# Editing a nanobody against a cupredoxin domain-containing protein

The target was a cupredoxin domain-containing protein from Alphaproteobacteria.

Target sequence: MAFGVCAAWAADTVTVSQSRRVFDPPQIDIVRGTTVRFVNDDGRLLHQVYTSSPTFSFDSGEQKPGATVEARFDKPGTFTVLCGIHPKMRLSVTVR

Starting nanobody (both chains are numbered sequentially): EVQLVESGGGLVQAGGSLRLSCVASGITVSSTILAWYRQPPGNERDWVATIDNTLNIYADSVKGRFTVSRDNAKNTLYLQMNSLEPEDTATYYCWDPNNEIWGQGTLVTVSS

Co-folded model of the target and the binder:
Amino acid sequence: MAFGVCAAWAADTVTVSQSRRVFDPPQIDIVRGTTVRFVNDDGRLLHQVYTSSPTFSFDSGEQKPGATVEARFDKPGTFTVLCGIHPKMRLSVTVR
Amino acid sequence: EVQLVESGGGLVQAGGSLRLSCVASGITVSSTILAWYRQPPGNERDWVATIDNTLNIYADSVKGRFTVSRDNAKNTLYLQMNSLEPEDTATYYCWDPNNEIWGQGTLVTVSS
């Protein structure tokens, strides 16, 4: 393998959909440096994403229907991502 | 039993300020996600803000004007409202999403 292809494989972008007050998928496993793309796939509901932890915090602001926001996860660990509008919406992000 | 009791509402002129309180019992505000909602006359409840330990999250319409905070010794959540506009007129509610408990609300009227 002359291309170093393995270094490019896992770290790009993972998409998570927000629809019907759930994250889909509801759990992801990623490597450090991965960008997660959150897409509000609801036709009418406002959404939001945030995480709050000692090592990493992120707040997207309001996501209108169809809006996309991105967050890069640089720290290893398990992070809970929530919607501040619908706090029962929960995504588990495990970062290796 | 979880209870939330809002207070501090009243009549205020546009451009004014008001601080709302939400006294909690049956939960510890420092360890709980809590939110403020408001219901304008004749409308549905709209999200205003959420407090989650070290991070405060706001609706776009209130960002920069409203601040949530808490006093752990008094087990109380606050909403500081500055630069009030007539569109901020509503009944304001404290909300515990985990227990699905609302307070009884406190009315804020902003006159022009």
């Amino acid at each position: 393998m002359a291309f170093g292809v393995c270094a490019a494989w896992a770290a790009d972008t993972v998409t998570v959909s927000q629809s019907r007050r759930v994250f889909d998928p509801p759990q992801i496993d990623i490597v450090r440096g991965t960008t997660v793309r959150f897409v509000n796939d609801d036709g009418r509901l406002l959404h939001q994403v945030y995480t709050s932890s000692p090592t990493f915090s992120f707040d997207s602001g309001e996501q209108k229907p169809g809006a996309t926001v991105e967050a890069r996860f640089d720290k290893p660990g398990t992070f809970t991502v929530l919607c501040g509008i619908h706090p029962k919406m929960r995504l588990s992000v495990t970062v290796r | 039993e979880v209870q939330l009791v809002e207070s501090g509402g009243g009549l205020v002129q546009a451009g004014g300020s008001l601080r709302l309180s939400c006294v909690a019992s049956g939960i510890t505000v420092s360890s709980t996600i809590l939110a403020w909602y408001r219901q304008p006359p004749g409308n549905e409840r709209d999200w205003v803000a959420t407090i989650d330990n070290t991070l405060n999250i706001y609706a776009d319409s209130v960002k920069g004007r409203f601040t949530v905070s808490r006093d752990n010794a008094k087990n109380t959540l606050y909403l500081q409202m500055n630069s009030l506009e007539p569109e901020d007129t509503a009944t304001y509610y404290c909300w515990d999403p985990n227990n699905e408990i609302w307070g009884q609300g406190t009315l804020v009227t902003v006159s022009s």

Every structure and every change in binding described here was computed, not measured.

## Step 1: Ile57Leu and Pro97Phe

Predicted engagement of the target intensified with Ile57Leu and Pro97Phe, and this variant became the parent. In CDR3, Pro97 had rested only on target Pro87. Phe97 also reached target Leu82, a good nonpolar partner for its ring, and its backbone hydrogen-bonded to target Arg90. In CDR2, Leu57 kept isoleucine's packing on target Tyr50 and Asp59 but lost Gln48. Because the edits came together, neither could take the credit alone.

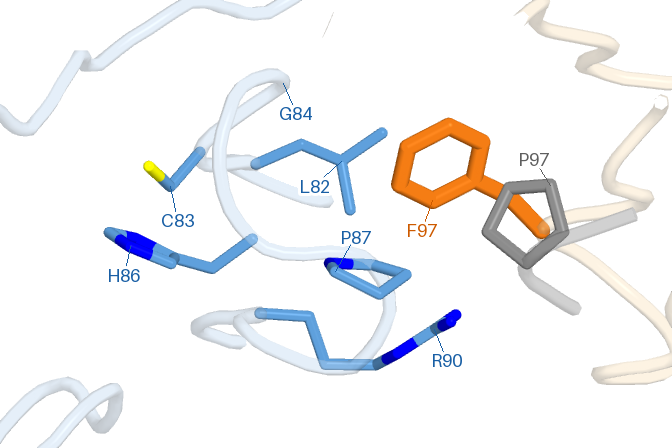
Pro97Phe near target Leu82, Pro87 and Arg90, with the old side chain gray, the new one orange and target residues blue. The close-ups each come from a single predicted structure, whose polar contacts are dashed; only those that persist from model to model count as bonds in the text.

## Step 2: Asp52His

With Asp52His, the binder was predicted to bind more readily, and the edit was kept. The CDR2 aspartate had hydrogen-bonded to target Tyr50 and Ser52. In a shifted pose, histidine still packed on Tyr50 but bonded to target Gln48 and Asp59. Removing a negative charge near that acidic residue may have helped.

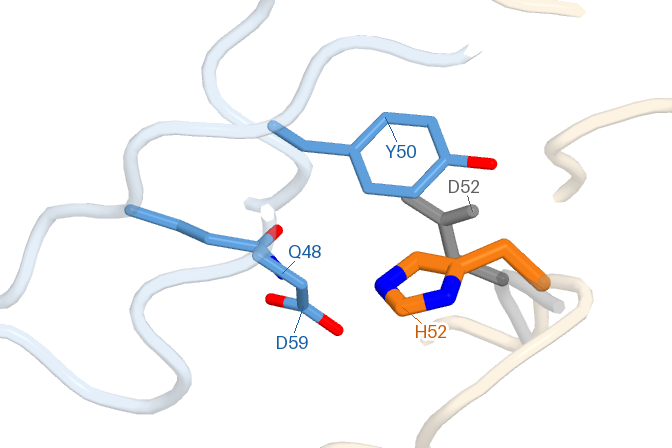
Asp52His with target Gln48, Tyr50 and Asp59.

## Step 3: Thr50Ser

The binder with Thr50Ser underperformed the parent in the prediction, so threonine stayed. Both versions of this CDR2 residue hydrogen-bonded to the backbone of target Gly84, but only threonine also packed against it. Serine lacks threonine's methyl group, which probably supplied that snug fit.

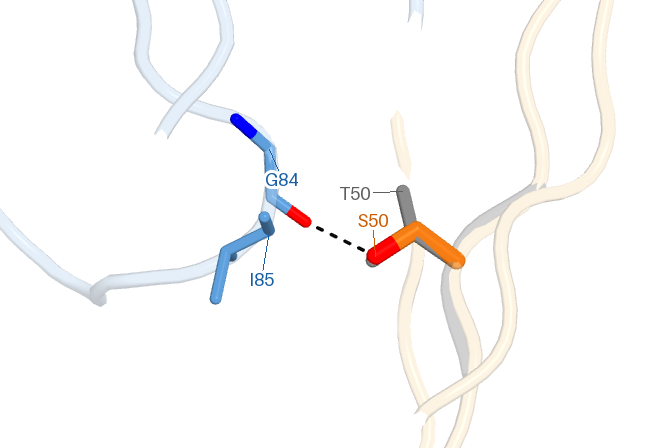
Thr50Ser beside target Gly84 and Ile85.

## Step 4: Leu57Thr

My read on Leu57Thr was a probable gain in predicted affinity, and it was carried forward. Leucine had lain against target Gln48 and Gly61. Threonine hydrogen-bonded to target Gln48 and Asp59 while packing on Tyr50, suggesting that a small hydroxyl-bearing residue suited this polar patch. The pose shifted again, moving binder Ile33 from target Tyr50 onto Thr80 and Leu82.

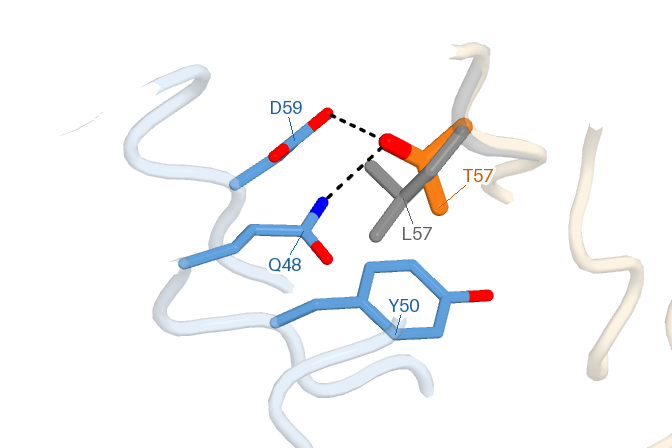
Leu57Thr with target Gln48, Tyr50 and Asp59.

## Step 5: Ile33Lys

Consider Ile33Lys, which sharply worsened predicted binding and was dropped. This CDR1 isoleucine had packed on target Thr80 and Leu82, whereas the lysine variant could not be placed reliably on the target. Pressing a charge against that largely nonpolar surface was a likely cost.

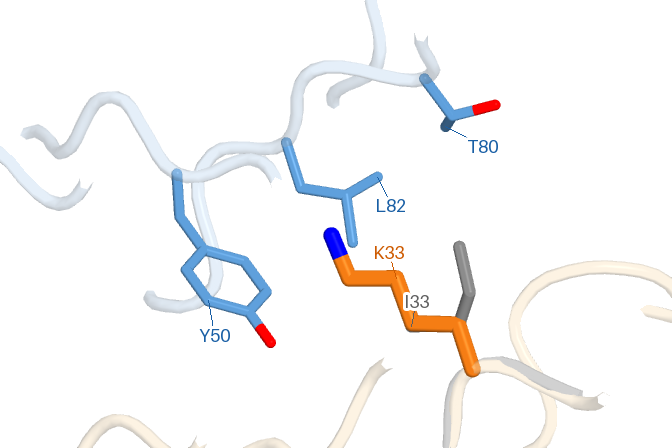
Ile33Lys, overlaid on the parent's pose, near target Tyr50, Thr80 and Leu82.

## Step 6: Asn56Thr and Thr57Val

The variant with Asn56Thr and Thr57Val showed greatly reduced predicted binding and was discarded. No dependable pose emerged. In the parent's CDR2, Asn56 had only grazed target Tyr50, while Thr57 bonded to target Gln48 and Asp59. Valine has threonine's shape without its hydroxyl, so losing those bonds was a plausible cause, but the two edits were not separated.

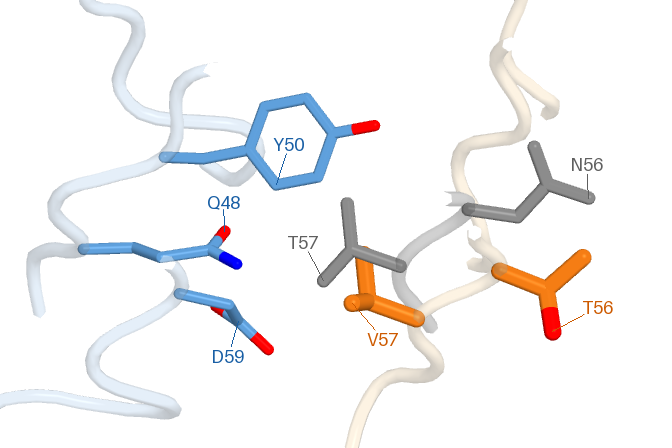
Asn56Thr and Thr57Val near target Gln48, Tyr50 and Asp59.

## Step 7: Thr54Leu

Modelled engagement of the target persisted essentially unchanged with Thr54Leu, and the parent stood. Both residues hydrogen-bonded to target Ser52 through their own backbone, which probably explains why the side chain mattered little at this CDR2 position.

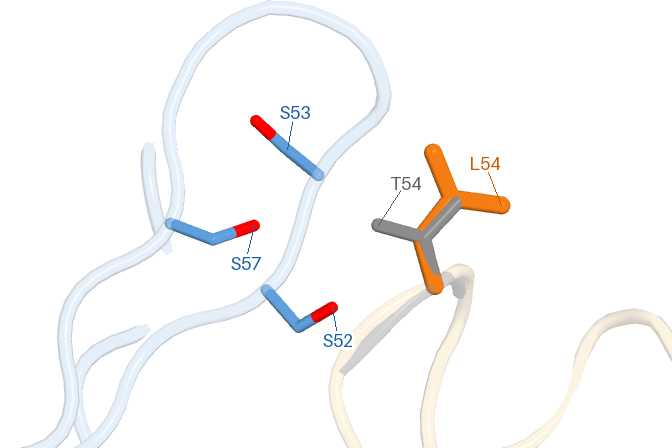
Thr54Leu near target Ser52, Ser53 and Ser57.

## Step 8: Phe97Asp

Carrying Phe97Asp, the binder was expected to bind far less readily, so phenylalanine stayed. Aspartate formed a salt bridge with target Arg90 but gave up the backbone bond to it and the packing on target Leu82 and Pro87. Binder His52 also lost hydrogen bonds. A salt bridge must compete with water, and this one apparently could not repay those losses.

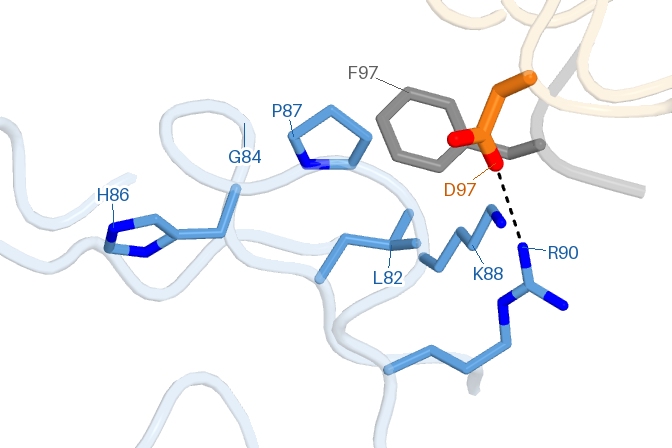
Phe97Asp with target Leu82, Pro87 and Arg90.

## Step 9: Trp95Met

The binder with Trp95Met fell far short of the parent in predicted binding and was set aside. The CDR3 tryptophan had packed on target Pro87 and Lys88 and hydrogen-bonded to the Pro87 backbone. Methionine has neither the broad ring nor its NH donor, which may explain why no convincing complex was found.

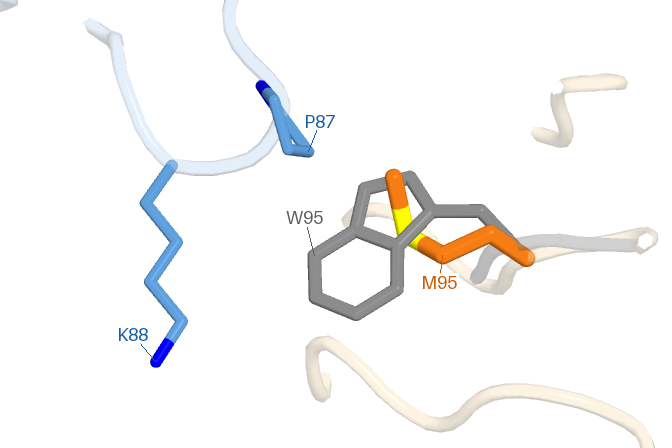
Trp95Met, overlaid on the parent's pose, beside target Pro87 and Lys88.

## Step 10: Leu55Phe

I read Leu55Phe as a large loss in predicted affinity, and it was not kept. In CDR2, Leu55 had made backbone hydrogen bonds to target Tyr50 and Ser52 and packed on target Tyr50 and Ser57. The variant's placement was uncertain. A rigid aromatic ring may have been too bulky to let the backbone lie so close to the target strand.

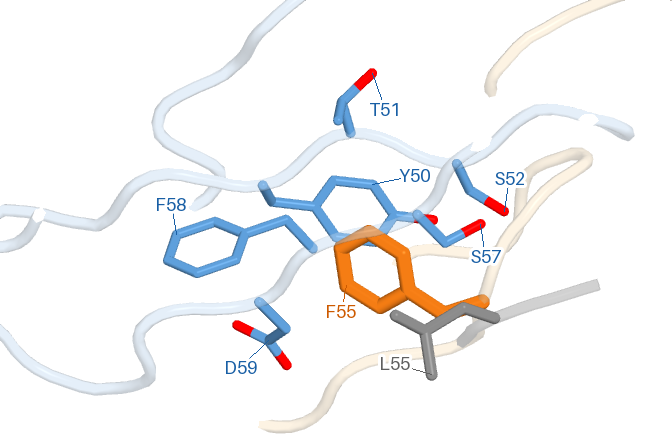
Leu55Phe, overlaid on the parent's pose, near target Tyr50, Ser52 and Ser57.

## Step 11: His52Gln

Next came His52Gln, which improved predicted binding and gave a new parent. Since the pose shift in step 4, His52 had packed on and hydrogen-bonded to target Tyr50 and Ser52. Glutamine preserved all of this and added a hydrogen bond to the backbone of target Thr80. Its flexible, unbranched side chain may simply have fitted better than a ring.

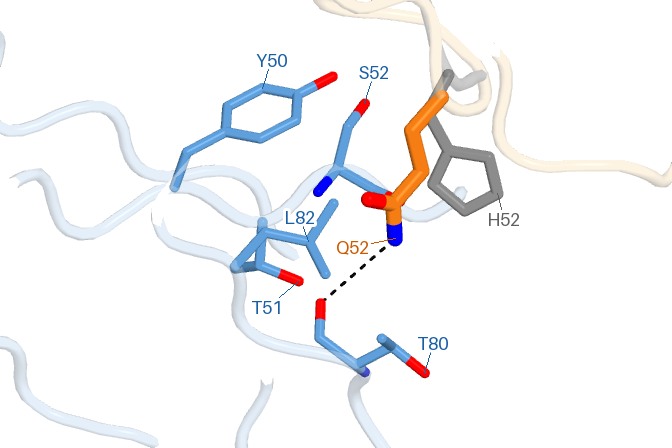
His52Gln with target Tyr50, Ser52 and Thr80.

## Step 12: Thr50Ser

Tried on the current parent, the Thr50Ser variant showed reduced predicted binding, and threonine again stayed. Binder Thr50 now packed on target Tyr50, and serine traded that packing for a hydrogen bond. Binder residues 52, 54 and 55 each lost a backbone bond, although binder Asn53 gained bonds. As in step 3, the methyl group seemed to help seat the loop.

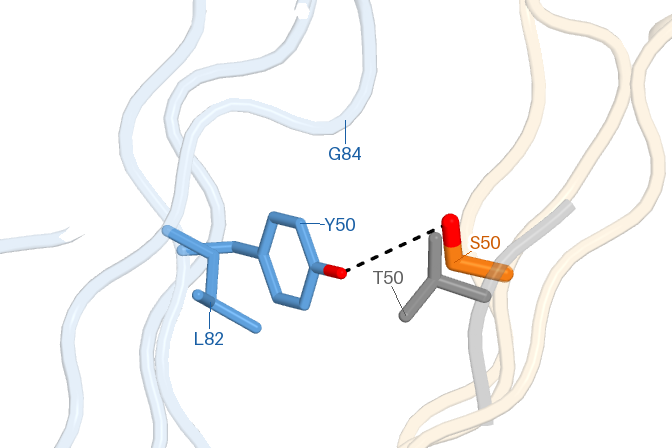
Thr50Ser near target Tyr50, Leu82 and Gly84.

## Step 13: Ser31Thr

Predicted engagement held about steady with Ser31Thr, and the parent was retained. Neither residue made lasting contact with the target from this CDR1 position, so the extra methyl group presumably had nothing to pack against.

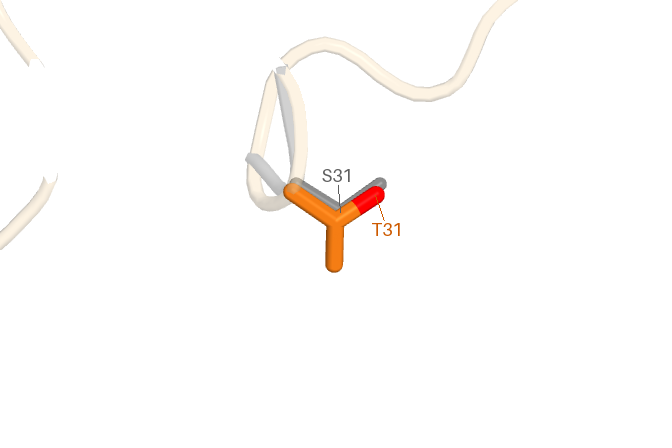
Ser31Thr, with no target residue close enough to draw.

## Step 14: Thr32Ser

With Thr32Ser, the binder was expected to bind as before, and the edit was not adopted. This CDR1 position also lacked consistent target contact in either form. A hydrogen bond appeared between binder Asn98 and target Arg90, without evident benefit.

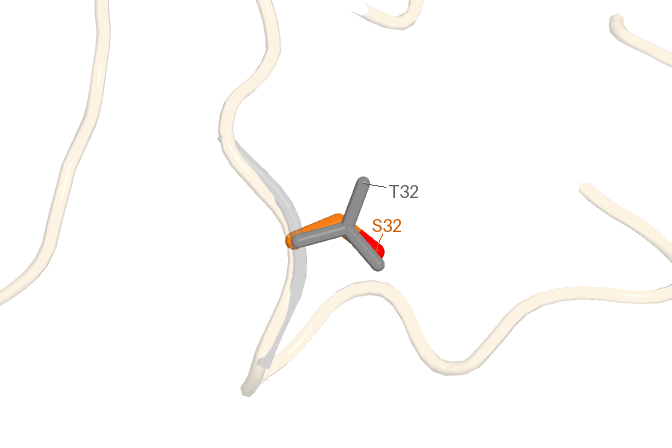
Thr32Ser, with no target residue near enough to show.

## Step 15: Gln52Met

The binder with Gln52Met roughly matched the parent in the prediction, so glutamine remained. Methionine kept the backbone bonds and packing with target Tyr50 and Ser52. It lost the side-chain bonds to the target backbone at Ser52 and Thr80 but added packing on target Thr51 and Leu82. Nonpolar contact apparently compensated, suggesting that glutamine's shape mattered more than its amide.

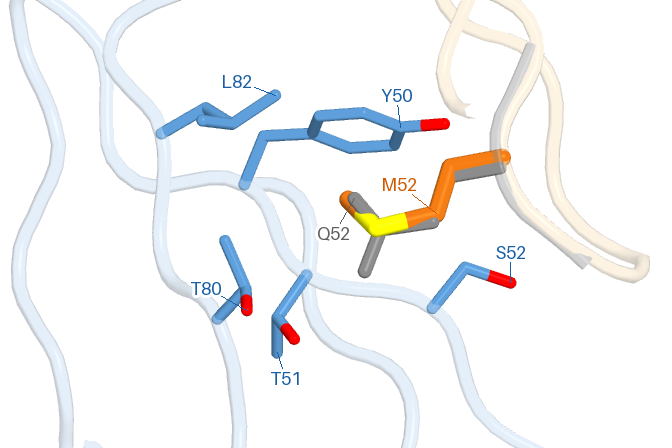
Gln52Met with target Tyr50, Thr51, Ser52, Thr80 and Leu82.

## Step 16: Phe97Met

My read on Phe97Met was probably no real difference in predicted affinity, and the parent stood. Methionine preserved the packing on target Leu82 and Pro87 and the backbone bond to Arg90, while also leaning on target Lys88 and Arg90. Set beside the aspartate result, this suggested that the site favored nonpolar bulk, aromatic or not.

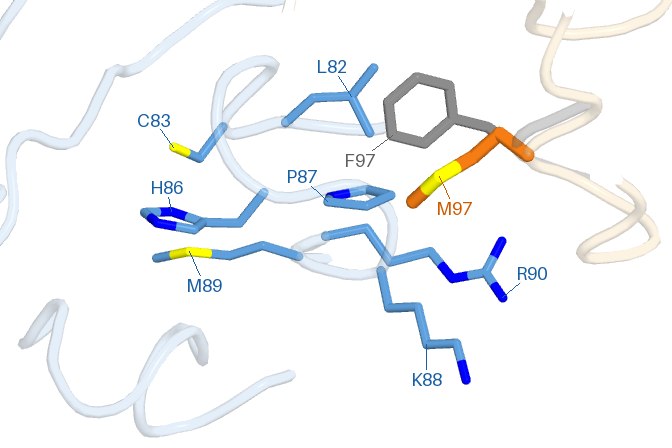
Phe97Met with target Leu82, Pro87, Lys88 and Arg90.

## Step 17: Asn53Arg and Phe97Pro

Consider Asn53Arg with Phe97Pro, a pair that greatly worsened predicted binding and was dropped. The variant had no trustworthy pose. In CDR2, Asn53 had nestled against target Ser52, Ser53 and Pro54, where arginine may have been too large. Proline probably forfeited Phe97's reach to target Leu82, and it lacks a backbone NH. Yet the starting binder had docked with Pro97, and neither edit could be blamed alone.

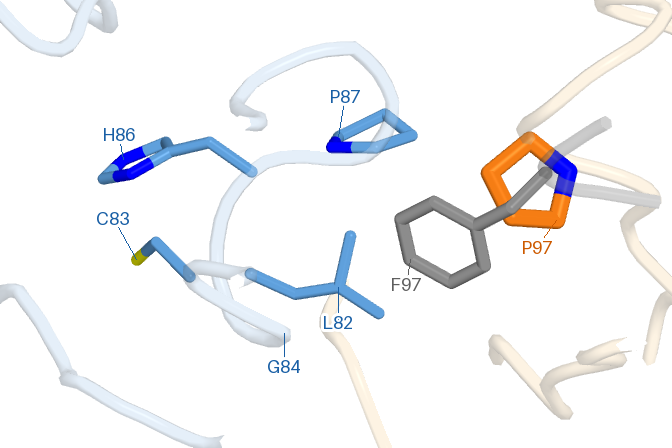
Phe97Pro, overlaid on the parent's pose, near target Leu82 and Pro87.

## Step 18: Leu55Trp

The Leu55Trp variant showed much weaker predicted binding, so leucine stayed. The pose shifted, and tryptophan lay on target Asp59 and Gly61, without leucine's backbone bonds to target Tyr50 and Ser52 or its packing on Ser57. Like phenylalanine, it seemed too bulky for the parent's arrangement.

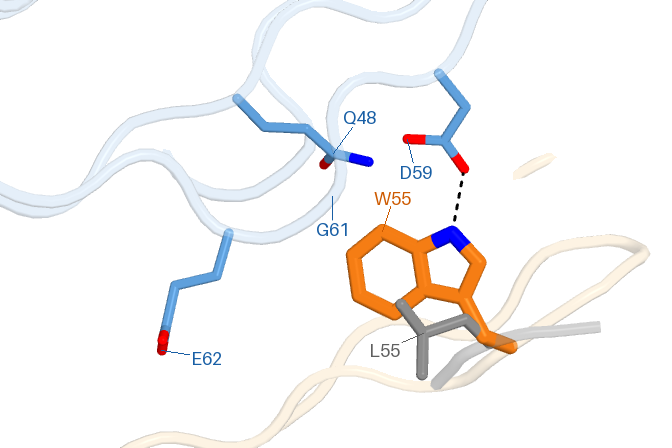
Leu55Trp near target Gln48, Asp59, Gly61 and Glu62.

## The final design

The best design was the parent from step 11, which differed from the start by Asp52Gln, Ile57Thr and Pro97Phe. It was predicted to bind far better than the starting nanobody, with a confidently modelled interface.

Final sequence: EVQLVESGGGLVQAGGSLRLSCVASGITVSSTILAWYRQPPGNERDWVATIQNTLNTYADSVKGRFTVSRDNAKNTLYLQMNSLEPEDTATYYCWDFNNEIWGQGTLVTVSS

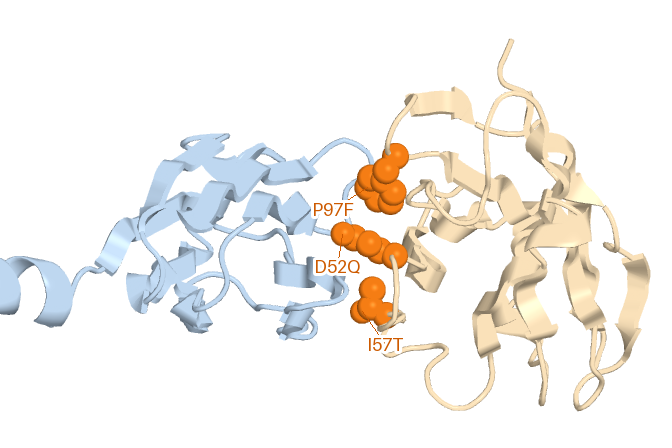
The whole final complex, with the target pale blue, the binder pale orange and the side chains that differ from the start as orange spheres.

## What this target wants from a binder

The predictions favored a CDR2 whose backbone, at positions 52, 54 and 55, bonded to the target strand carrying Tyr50 and Ser52. They preferred a flexible, uncharged glutamine or methionine at binder position 52, leucine at 55, threonine over serine at 50, and a threonine at 57 whose hydroxyl could reach target Gln48 and Asp59.

Around target Leu82 and Pro87, they favored nonpolar packing from binder Ile33, Trp95 and either phenylalanine or methionine at 97. The binder's framework residues Tyr37 and Trp47 also met the target's Gly84 loop, but were never edited. Binder positions 31, 32 and 54 tolerated the changes tried.

The predictions argued against lysine at binder position 33, aspartate at 97, aromatic bulk at 55 and replacing the tryptophan at 95 with methionine. A new salt bridge or hydrogen bond did not pay when it came at the expense of existing packing and backbone bonds.